# Fitting a minibinder to a cupin domain

The binder covers a surface made mostly of loops on a cupin domain-containing protein from Propionibacteriales. This surface mixes hydrophobic side chains with charged and polar ones.

Target sequence: MINPHLRTGVRNDRAPAVVTADQLTVETRQSAGATRIAAIHRGMGADRIWLGKVLNDPAYRSVPHHHAGAETGGYVLEGKARIYFGEGYREYYDLDEGDFVQVPPWLPHIECNRSKDARLVWLTARTPDNLVVNLPDVDLPPSEFAS

The starting design is a 72-residue minibinder with an N-terminal loop and two helices: NNFEGPFESEEEYEERLEELLESYKEGIAEFKELVKEADEAGDEESYKYFKFILKILEKLYKVFKKELEELQ

The predicted pose of the binder on its target:
């Protein structure tokens, strides 16, 4: 469901829209150690996809989070990454420059910059939009569950 | 706060929170079905995972619903 109060851009169905690289050079910090730069988003009329750059400072480690019903595609444009997931966040994949990752909806995860002295840059797509829900107080359950 | 921005105004936050709650309702319904299917199939690993996600979703749904009510 699209909320009309969140649509600030005018969609032009008769032409593509361009966001140039120099339009993205404005430095923006949205949380400690992470900067998200939206390129394709509702503000420029895109209703079904979010696409942007995500910059992580050296040694950055996110809080645990998920993206609700949104699905994520990430690409390591620059640097070295790690994504933790699973029980106790004990499982992980390492990603290097040029690698891709898909994160399914609802999956709790933590992304990290594996470098202590270089930045990490992601190119990130999220459908239908960018949703981030932080989970600092939620632990993964133990191996046994009540049925 | 759990729902991360940026948000340009309280009105935008309220609108985005309504969207988030609808996403959560859909996710909760989906994971309830996944739990049922895993249980019927005897798939214990999937059952544990889907139950875990469902518990998170139900907990946070209550938190976000309370936040929305306080804005309205």
């Amino acid at each position: 469901m699209i909320n009309p109060h969140l649509r600030t851009g005018v969609r032009n169905d008769r032409a593509p829209a361009v966001v140039t690289a120099d339009q993205l050079t404005v430095e923006t910090r949205q949380s400690a150690g992470a900067t998200r730069i939206a390129a394709i988003h509702r503000g420029m009329g895109a209703d079904r996809i979010w696409l942007g750059k995500v910059l992580n400072d050296p040694a950055y480690r996110s809080v645990p989070h998920h993206h609700a019903g949104a699905e994520t595609g990430g690409y390591v444009l620059e640097g070295k990454a790690r994504i933790y997931f699973g029980e106790g966040y004990r499982e992980y994949y390492d990603l290097d420059e040029g690698d891709f990752v898909q994160v399914p909806p609802w999956l709790p995860h933590i992304e990290c910059n594996r470098s202590k002295d270089a930045r990490l840059v992601w190119l990130t797509a999220r459908t239908p939009d960018n949703l981030v829900v932080n989970l600092p107080d939620v632990d993964l359950p133990p191996s046994e569950f009540a049925s | 706060n759990n729902f991360e921005g940026p948000f340009e105004s309280e009105e935008e936050y309220e609108e985005r929170l309504e969207e988030l709650l609808e996403s959560y309702k859909e996710g909760i319904a989906e994971f309830k079905e996944l739990v049922k299917e895993a249980d019927e199939a005897g798939d214990e690993e999937s059952y544990k995972y889907f139950k875990f996600i469902l518990k998170i979703l139900e907990k946070l749904y209550k938190v976000f619903k309370k936040e929305l009510e306080e804005l309205q």

All structures and binding effects described here are computed, and none is measured. Each mutant is made from, and compared with, the best design so far, called the current lead. Mutated residues always belong to the binder, and their partners to the target.

## 1. E4K

Glu4, in the binder's loop, forms a salt bridge with Arg36, a hydrogen bond to Asn134, and packing and a backbone hydrogen bond with Val132. Lysine here is predicted to be very harmful. No reliable binding arrangement emerges, probably because a positive charge now faces Arg36.

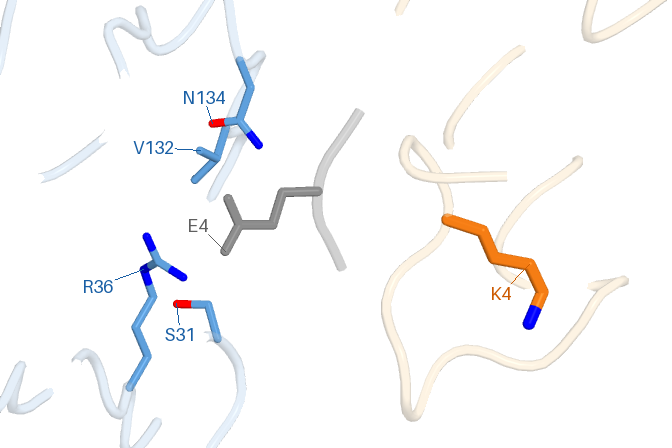
E4K laid onto the earlier pose near Ser31, Arg36, Val132 and Asn134, with the old side chain gray, the new one orange and target residues blue. Only one of the repeated predictions is pictured each time, with dashes for its possible hydrogen bonds; the text goes by what most predictions agree on, which may be fewer bonds.

## 2. N1S, G5V, D39K and F52W

Asn1 grazes Asn134, Gly5 and Asp39 have no lasting partners, and Phe52 in helix 2 rests against Leu140. The set is predicted to be helpful and becomes the current lead.

Trp52 lies against Gly86, Glu87, Tyr89 and Pro108, Val5 brushes Arg29, Asn130 and Leu131, and Ser1 and Lys39 stay free. The larger ring may help by covering more surface, but no single mutation can take the credit.

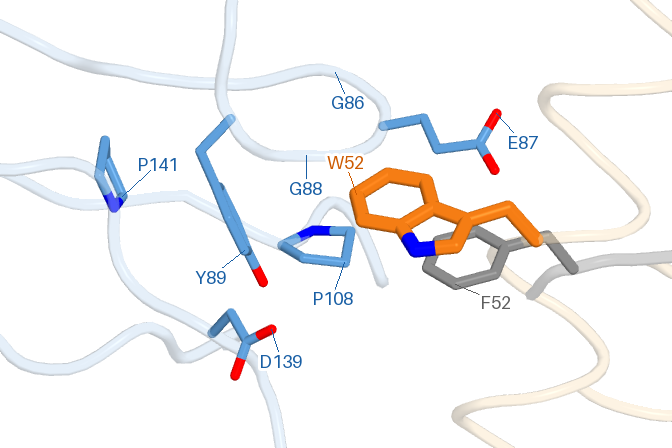
F52W with target Gly86, Glu87, Tyr89 and Pro108.

## 3. Y24A

Tyr24, in helix 1, hydrogen-bonds to His66 and presses against both His66 and Trp106. Trimming it to alanine is predicted to be very harmful. Ala24 still touches Trp106 but loses His66, suggesting that tyrosine's reach and hydroxyl group matter.

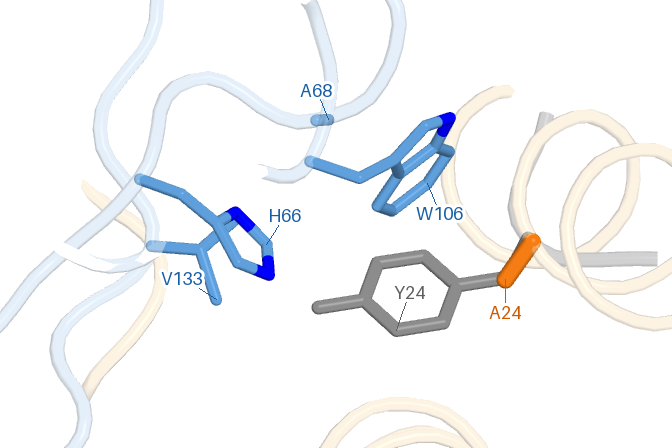
Y24A with target His66, Ala68, Trp106 and Val133.

## 4. L60D

Leu60, in helix 2, sits against Leu135. Aspartate is predicted to be helpful, and this mutant takes over as the current lead. Asp60 hydrogen-bonds to His66, giving the histidine a second polar partner alongside binder Tyr24. That bond apparently outweighs the lost hydrophobic contact.

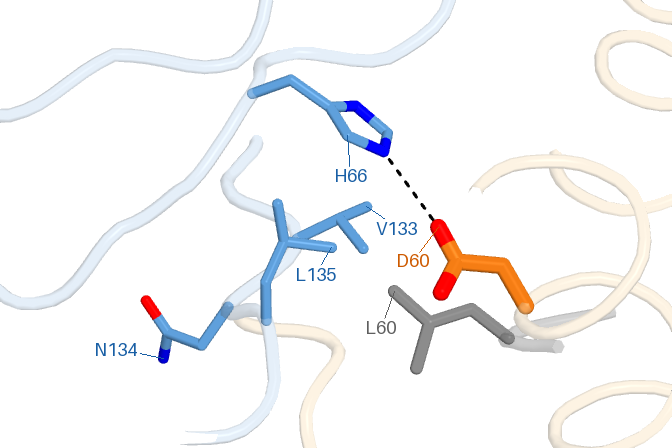
L60D with target His66, Val133, Asn134 and Leu135.

## 5. L20I

Leu20, in helix 1, contacts Val133. Its isomer is predicted to be harmful. Ile20 meets Ala68 instead, and its branch close to the backbone may fit this space less well.

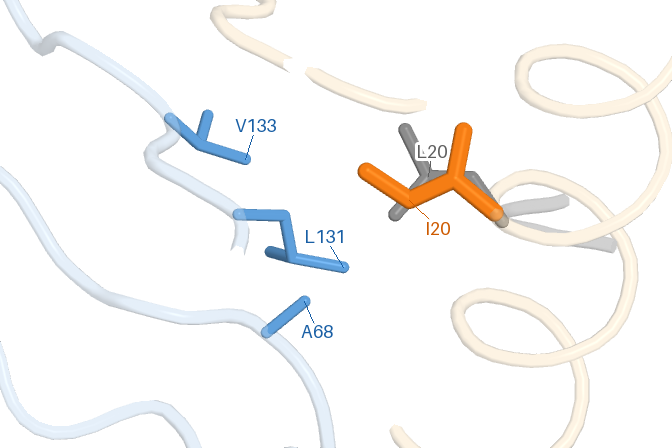
L20I with target Ala68, Leu131 and Val133.

## 6. E4D

In the current lead, Glu4 pairs with Arg36 and hydrogen-bonds to Ser31, Asn134 and the Val132 backbone. Shortening it is predicted to be harmless, with no real gain, so Glu4 stays. Asp4 keeps the salt bridge and backbone bond and leans on Val132, but loses the other two bonds. Charge seems to matter more than length.

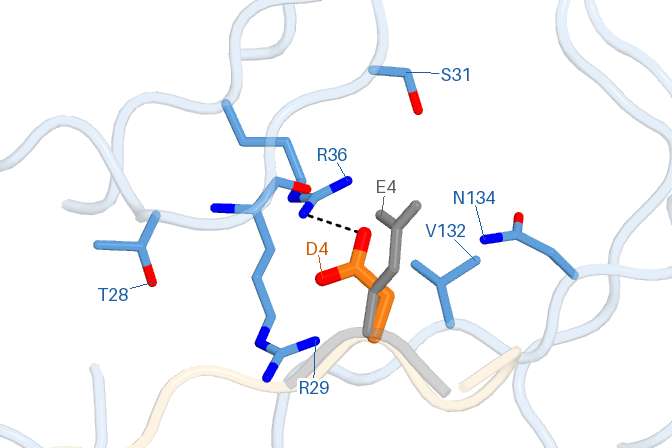
E4D with target Ser31, Arg36, Val132 and Asn134.

## 7. K48R

Lys48, in helix 2, has no stable partner. Arginine is predicted to be harmless but no better, and is not kept. Arg48 does form a salt bridge with Glu87, but competition from water may leave such a pair worth little.

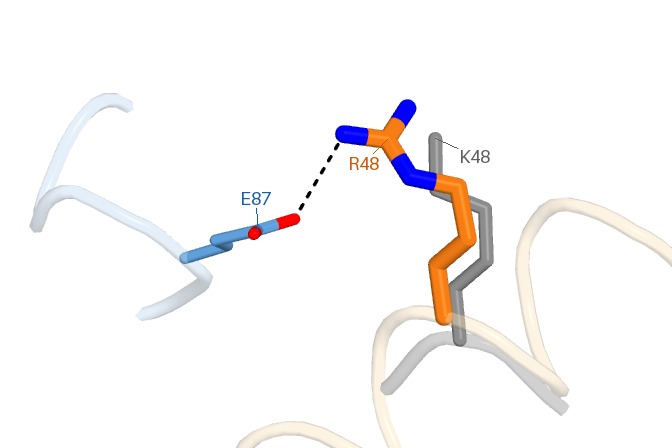
K48R with target Glu87.

## 8. Y24L and D60L

Tyr24 and Asp60 both hydrogen-bond to His66, and Tyr24 also touches Trp106. Two leucines are predicted to be very harmful. Leu24 retains Trp106 and Leu60 meets Val133 and Leu135, yet neither side chain can form a hydrogen bond. Leaving His66 without either partner is the likely cost.

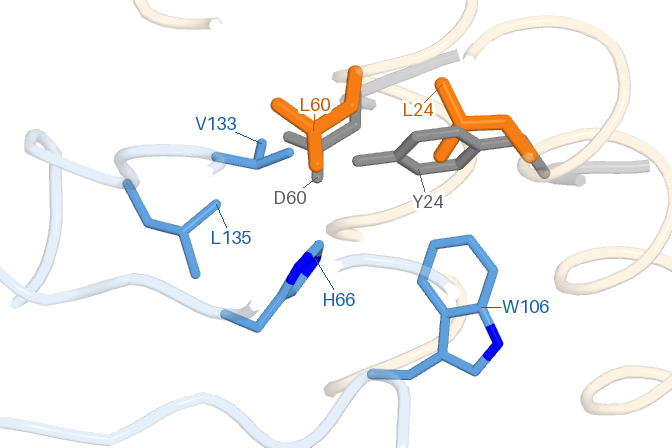
Y24L and D60L with target His66, Trp106, Val133 and Leu135.

## 9. F3L and E45A

Phe3, in the loop, lies against Leu131, while Glu45 in helix 2 makes no lasting contact. The pair is predicted to be harmless, and the current lead is unchanged. Leu3 still reaches Leu131 and Ala45 stays free, so position 3 may need only a hydrophobic group.

Binder Leu20 also loses Val133 here, so that loss alone is unlikely to explain the L20I result.

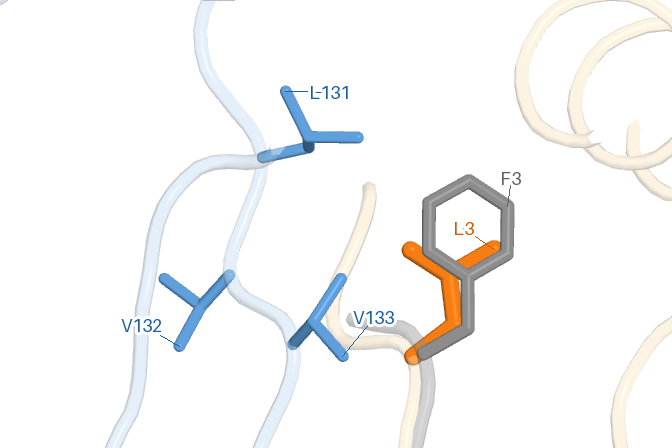
F3L with target Leu131, Val132 and Val133.

## 10. E12G, E30K, W52K and K62E

Of these four, only Trp52 has steady partners: Gly86, Glu87, Tyr89 and Pro108. The combination is predicted to be harmless, without displacing the current lead. Lys52 forms a salt bridge with Glu87, Lys30 grazes Pro105, and Gly12 and Glu62 remain free. The charge pair may compensate for the ring's lost packing, though the other mutations blur this inference.

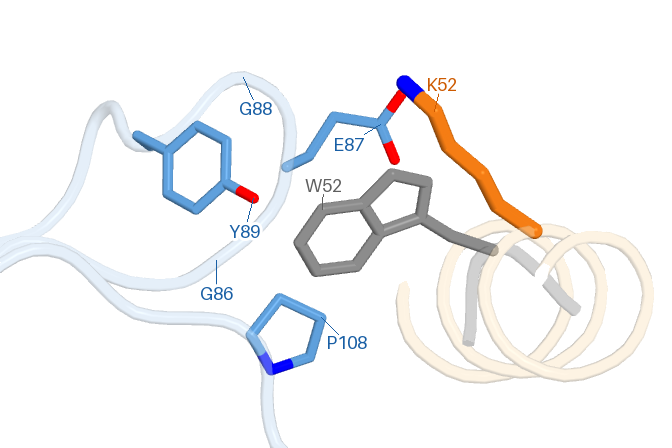
W52K with target Gly86, Glu87, Tyr89 and Pro108.

## 11. P6K, E12Y, F31N and F64V

Pro6 touches Glu27, Phe31 rests on Trp106, Phe64 covers Val133, and Glu12 has no steady partner. Together the mutations are predicted to be harmful.

The binder shifts, with Lys6 meeting Arg29 and the backbones of Gln30 and Val132. Tyr12 stays free, Asn31 hardly reaches Trp106, and Val64 loses contact. Removing two aromatic contacts could be responsible, but the shift complicates the reading.

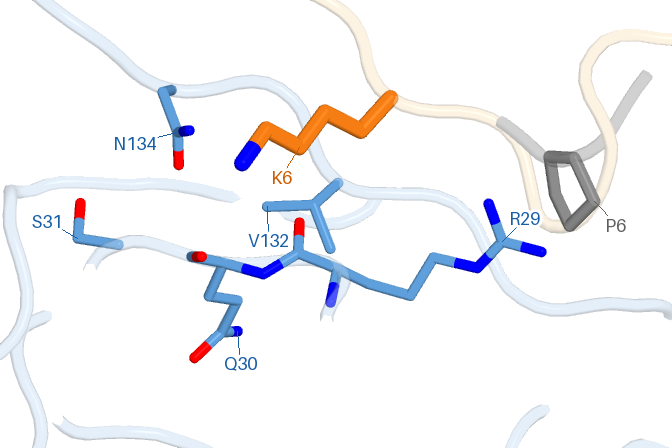
P6K near target Arg29, Gln30 and Val132, with the old binder laid onto the new pose.

## 12. V5G and D60L

Val5 brushes Arg29, Asn130 and Leu131, and Asp60 bonds to His66. Restoring both starting residues is predicted to be harmful. Gly5 only grazes Thr28, and Leu60 only skims Val133 and Leu135. Losing the His66 bond is a plausible cause, consistent with mutant 4, although Gly5 may contribute.

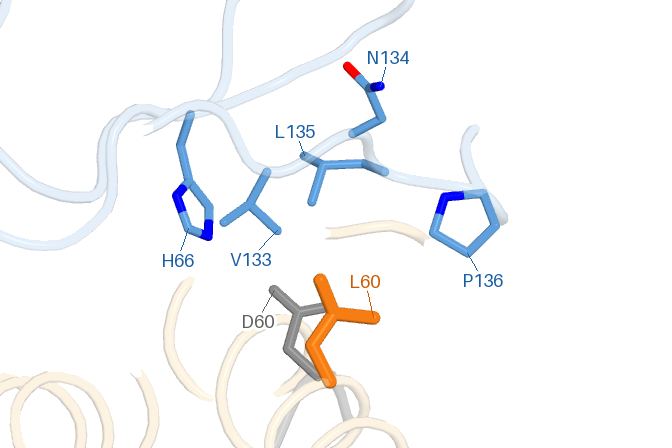
D60L with target His66, Val133 and Leu135.

## 13. P6E and Y49L

Pro6 contacts Glu27, and Tyr49 in helix 2 lightly touches Gly86 and Leu107. This pair is predicted to be helpful and gives the new current lead.

Glu6 lies against His41 and hydrogen-bonds to it, Leu49 settles on Gly86, and binder Val5 now packs against Leu131. A better seated loop may explain the gain, but neither mutation is tested alone.

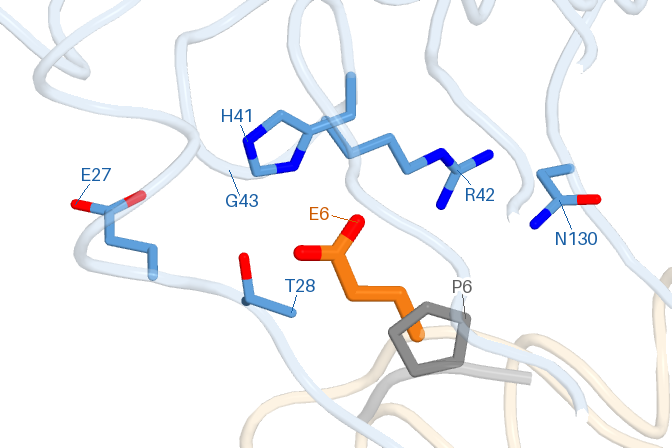
P6E with target Glu27, His41, Arg42 and Gly43.

## 14. V5I, R16M, F31Q and I56M

Val5 contacts Leu131, Phe31 contacts Trp106, and Ile56 contacts Leu135. Arg16, in helix 1, forms a salt bridge with Asp129 while lying against the like-charged Arg42. Changing all four is predicted to be very harmful.

Ile5 and Met16 hold no partners, Gln31 just brushes Pro105 and Trp106, and Met56 turns to Pro108. Binder Glu4 also loses its hydrogen bonds to Val132 and Asn134. Any of these losses could contribute.

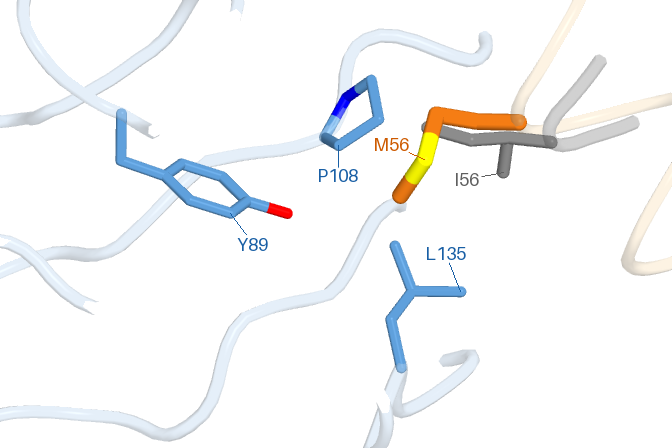
I56M with target Tyr89, Pro108 and Leu135.

## 15. Y24D and I56S

Tyr24 bonds to His66 and touches Trp106, while Ile56 in helix 2 rests on Leu135. The double mutant is predicted to be very harmful. Asp24 still touches Trp106 but makes no bond to His66, and Ser56 only skims His66, Pro108 and Leu135. Aspartate is probably too short to replace tyrosine here, and weaker packing at 56 may add to the loss.

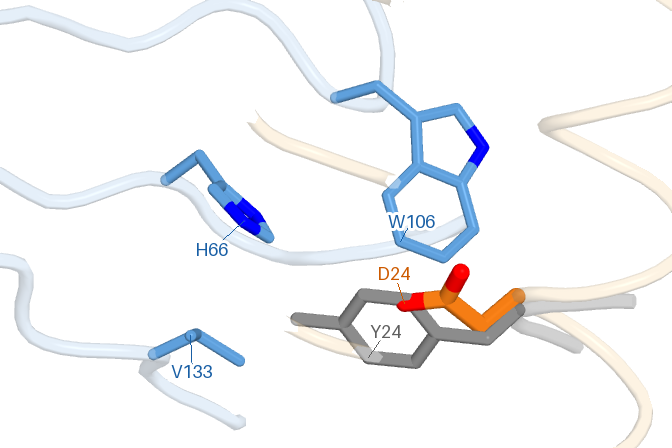
Y24D with target His66, Trp106 and Val133.

## 16. K59A

Lys59, in helix 2, forms a salt bridge with Asp137. Alanine is predicted to be harmless, though it offers no advantage and is not adopted. Ala59 has no steady partner, so this bridge appears dispensable.

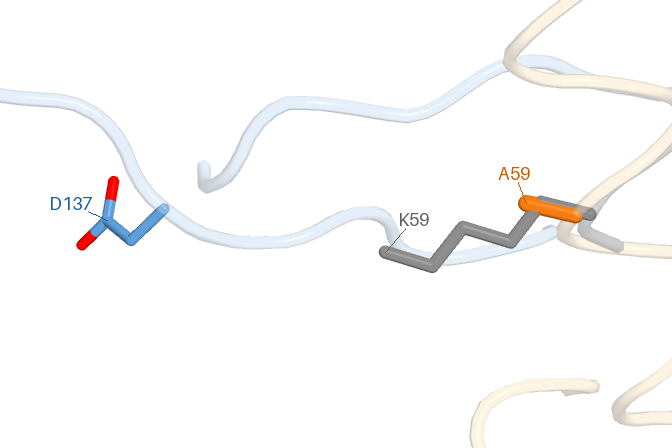
K59A with target Asp137.

## The final design

Mutant 13 is the best overall, carrying N1S, G5V, P6E, D39K, Y49L, F52W and L60D. Its interface is modelled with confidence, and it is predicted to bind far better than the starting design.

Final sequence: SNFEVEFESEEEYEERLEELLESYKEGIAEFKELVKEAKEAGDEESYKLFKWILKILEKDYKVFKKELEELQ

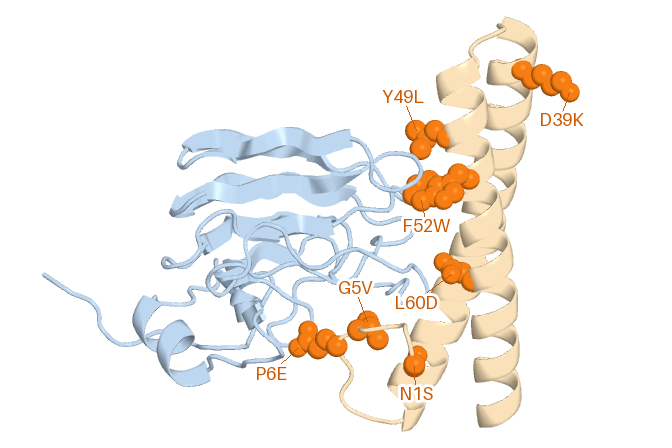
The final complex, with the target pale blue, the binder pale orange and side chains that differ from the start as orange spheres.

## What this target wants

The predictions favor an acidic side chain at binder position 4, facing target Arg36, and two hydrogen-bonding partners for target His66: tyrosine at 24 and aspartate at 60. They disfavor lysine at 4, and every mutant that replaces Tyr24 fares far worse.

Around these anchors, they favor hydrophobic binder residues: leucine rather than isoleucine at 20, and phenylalanine or leucine at 3 against target Leu131. Evidence from combined mutations more tentatively supports binder Phe31 on Trp106, Ile56 on Leu135, Phe64 on Val133, Arg16 with Asp129, and Glu6 with His41 together with Leu49 on Gly86. Small or polar replacements at 31, 56 and 64 appear only in mutants predicted to bind less well.

Binder position 52 seems to accept tryptophan or lysine beside target Glu87. Salt bridges from positions 48 and 59 add little predicted binding, so they deserve less attention than the partners of target Arg36 and His66.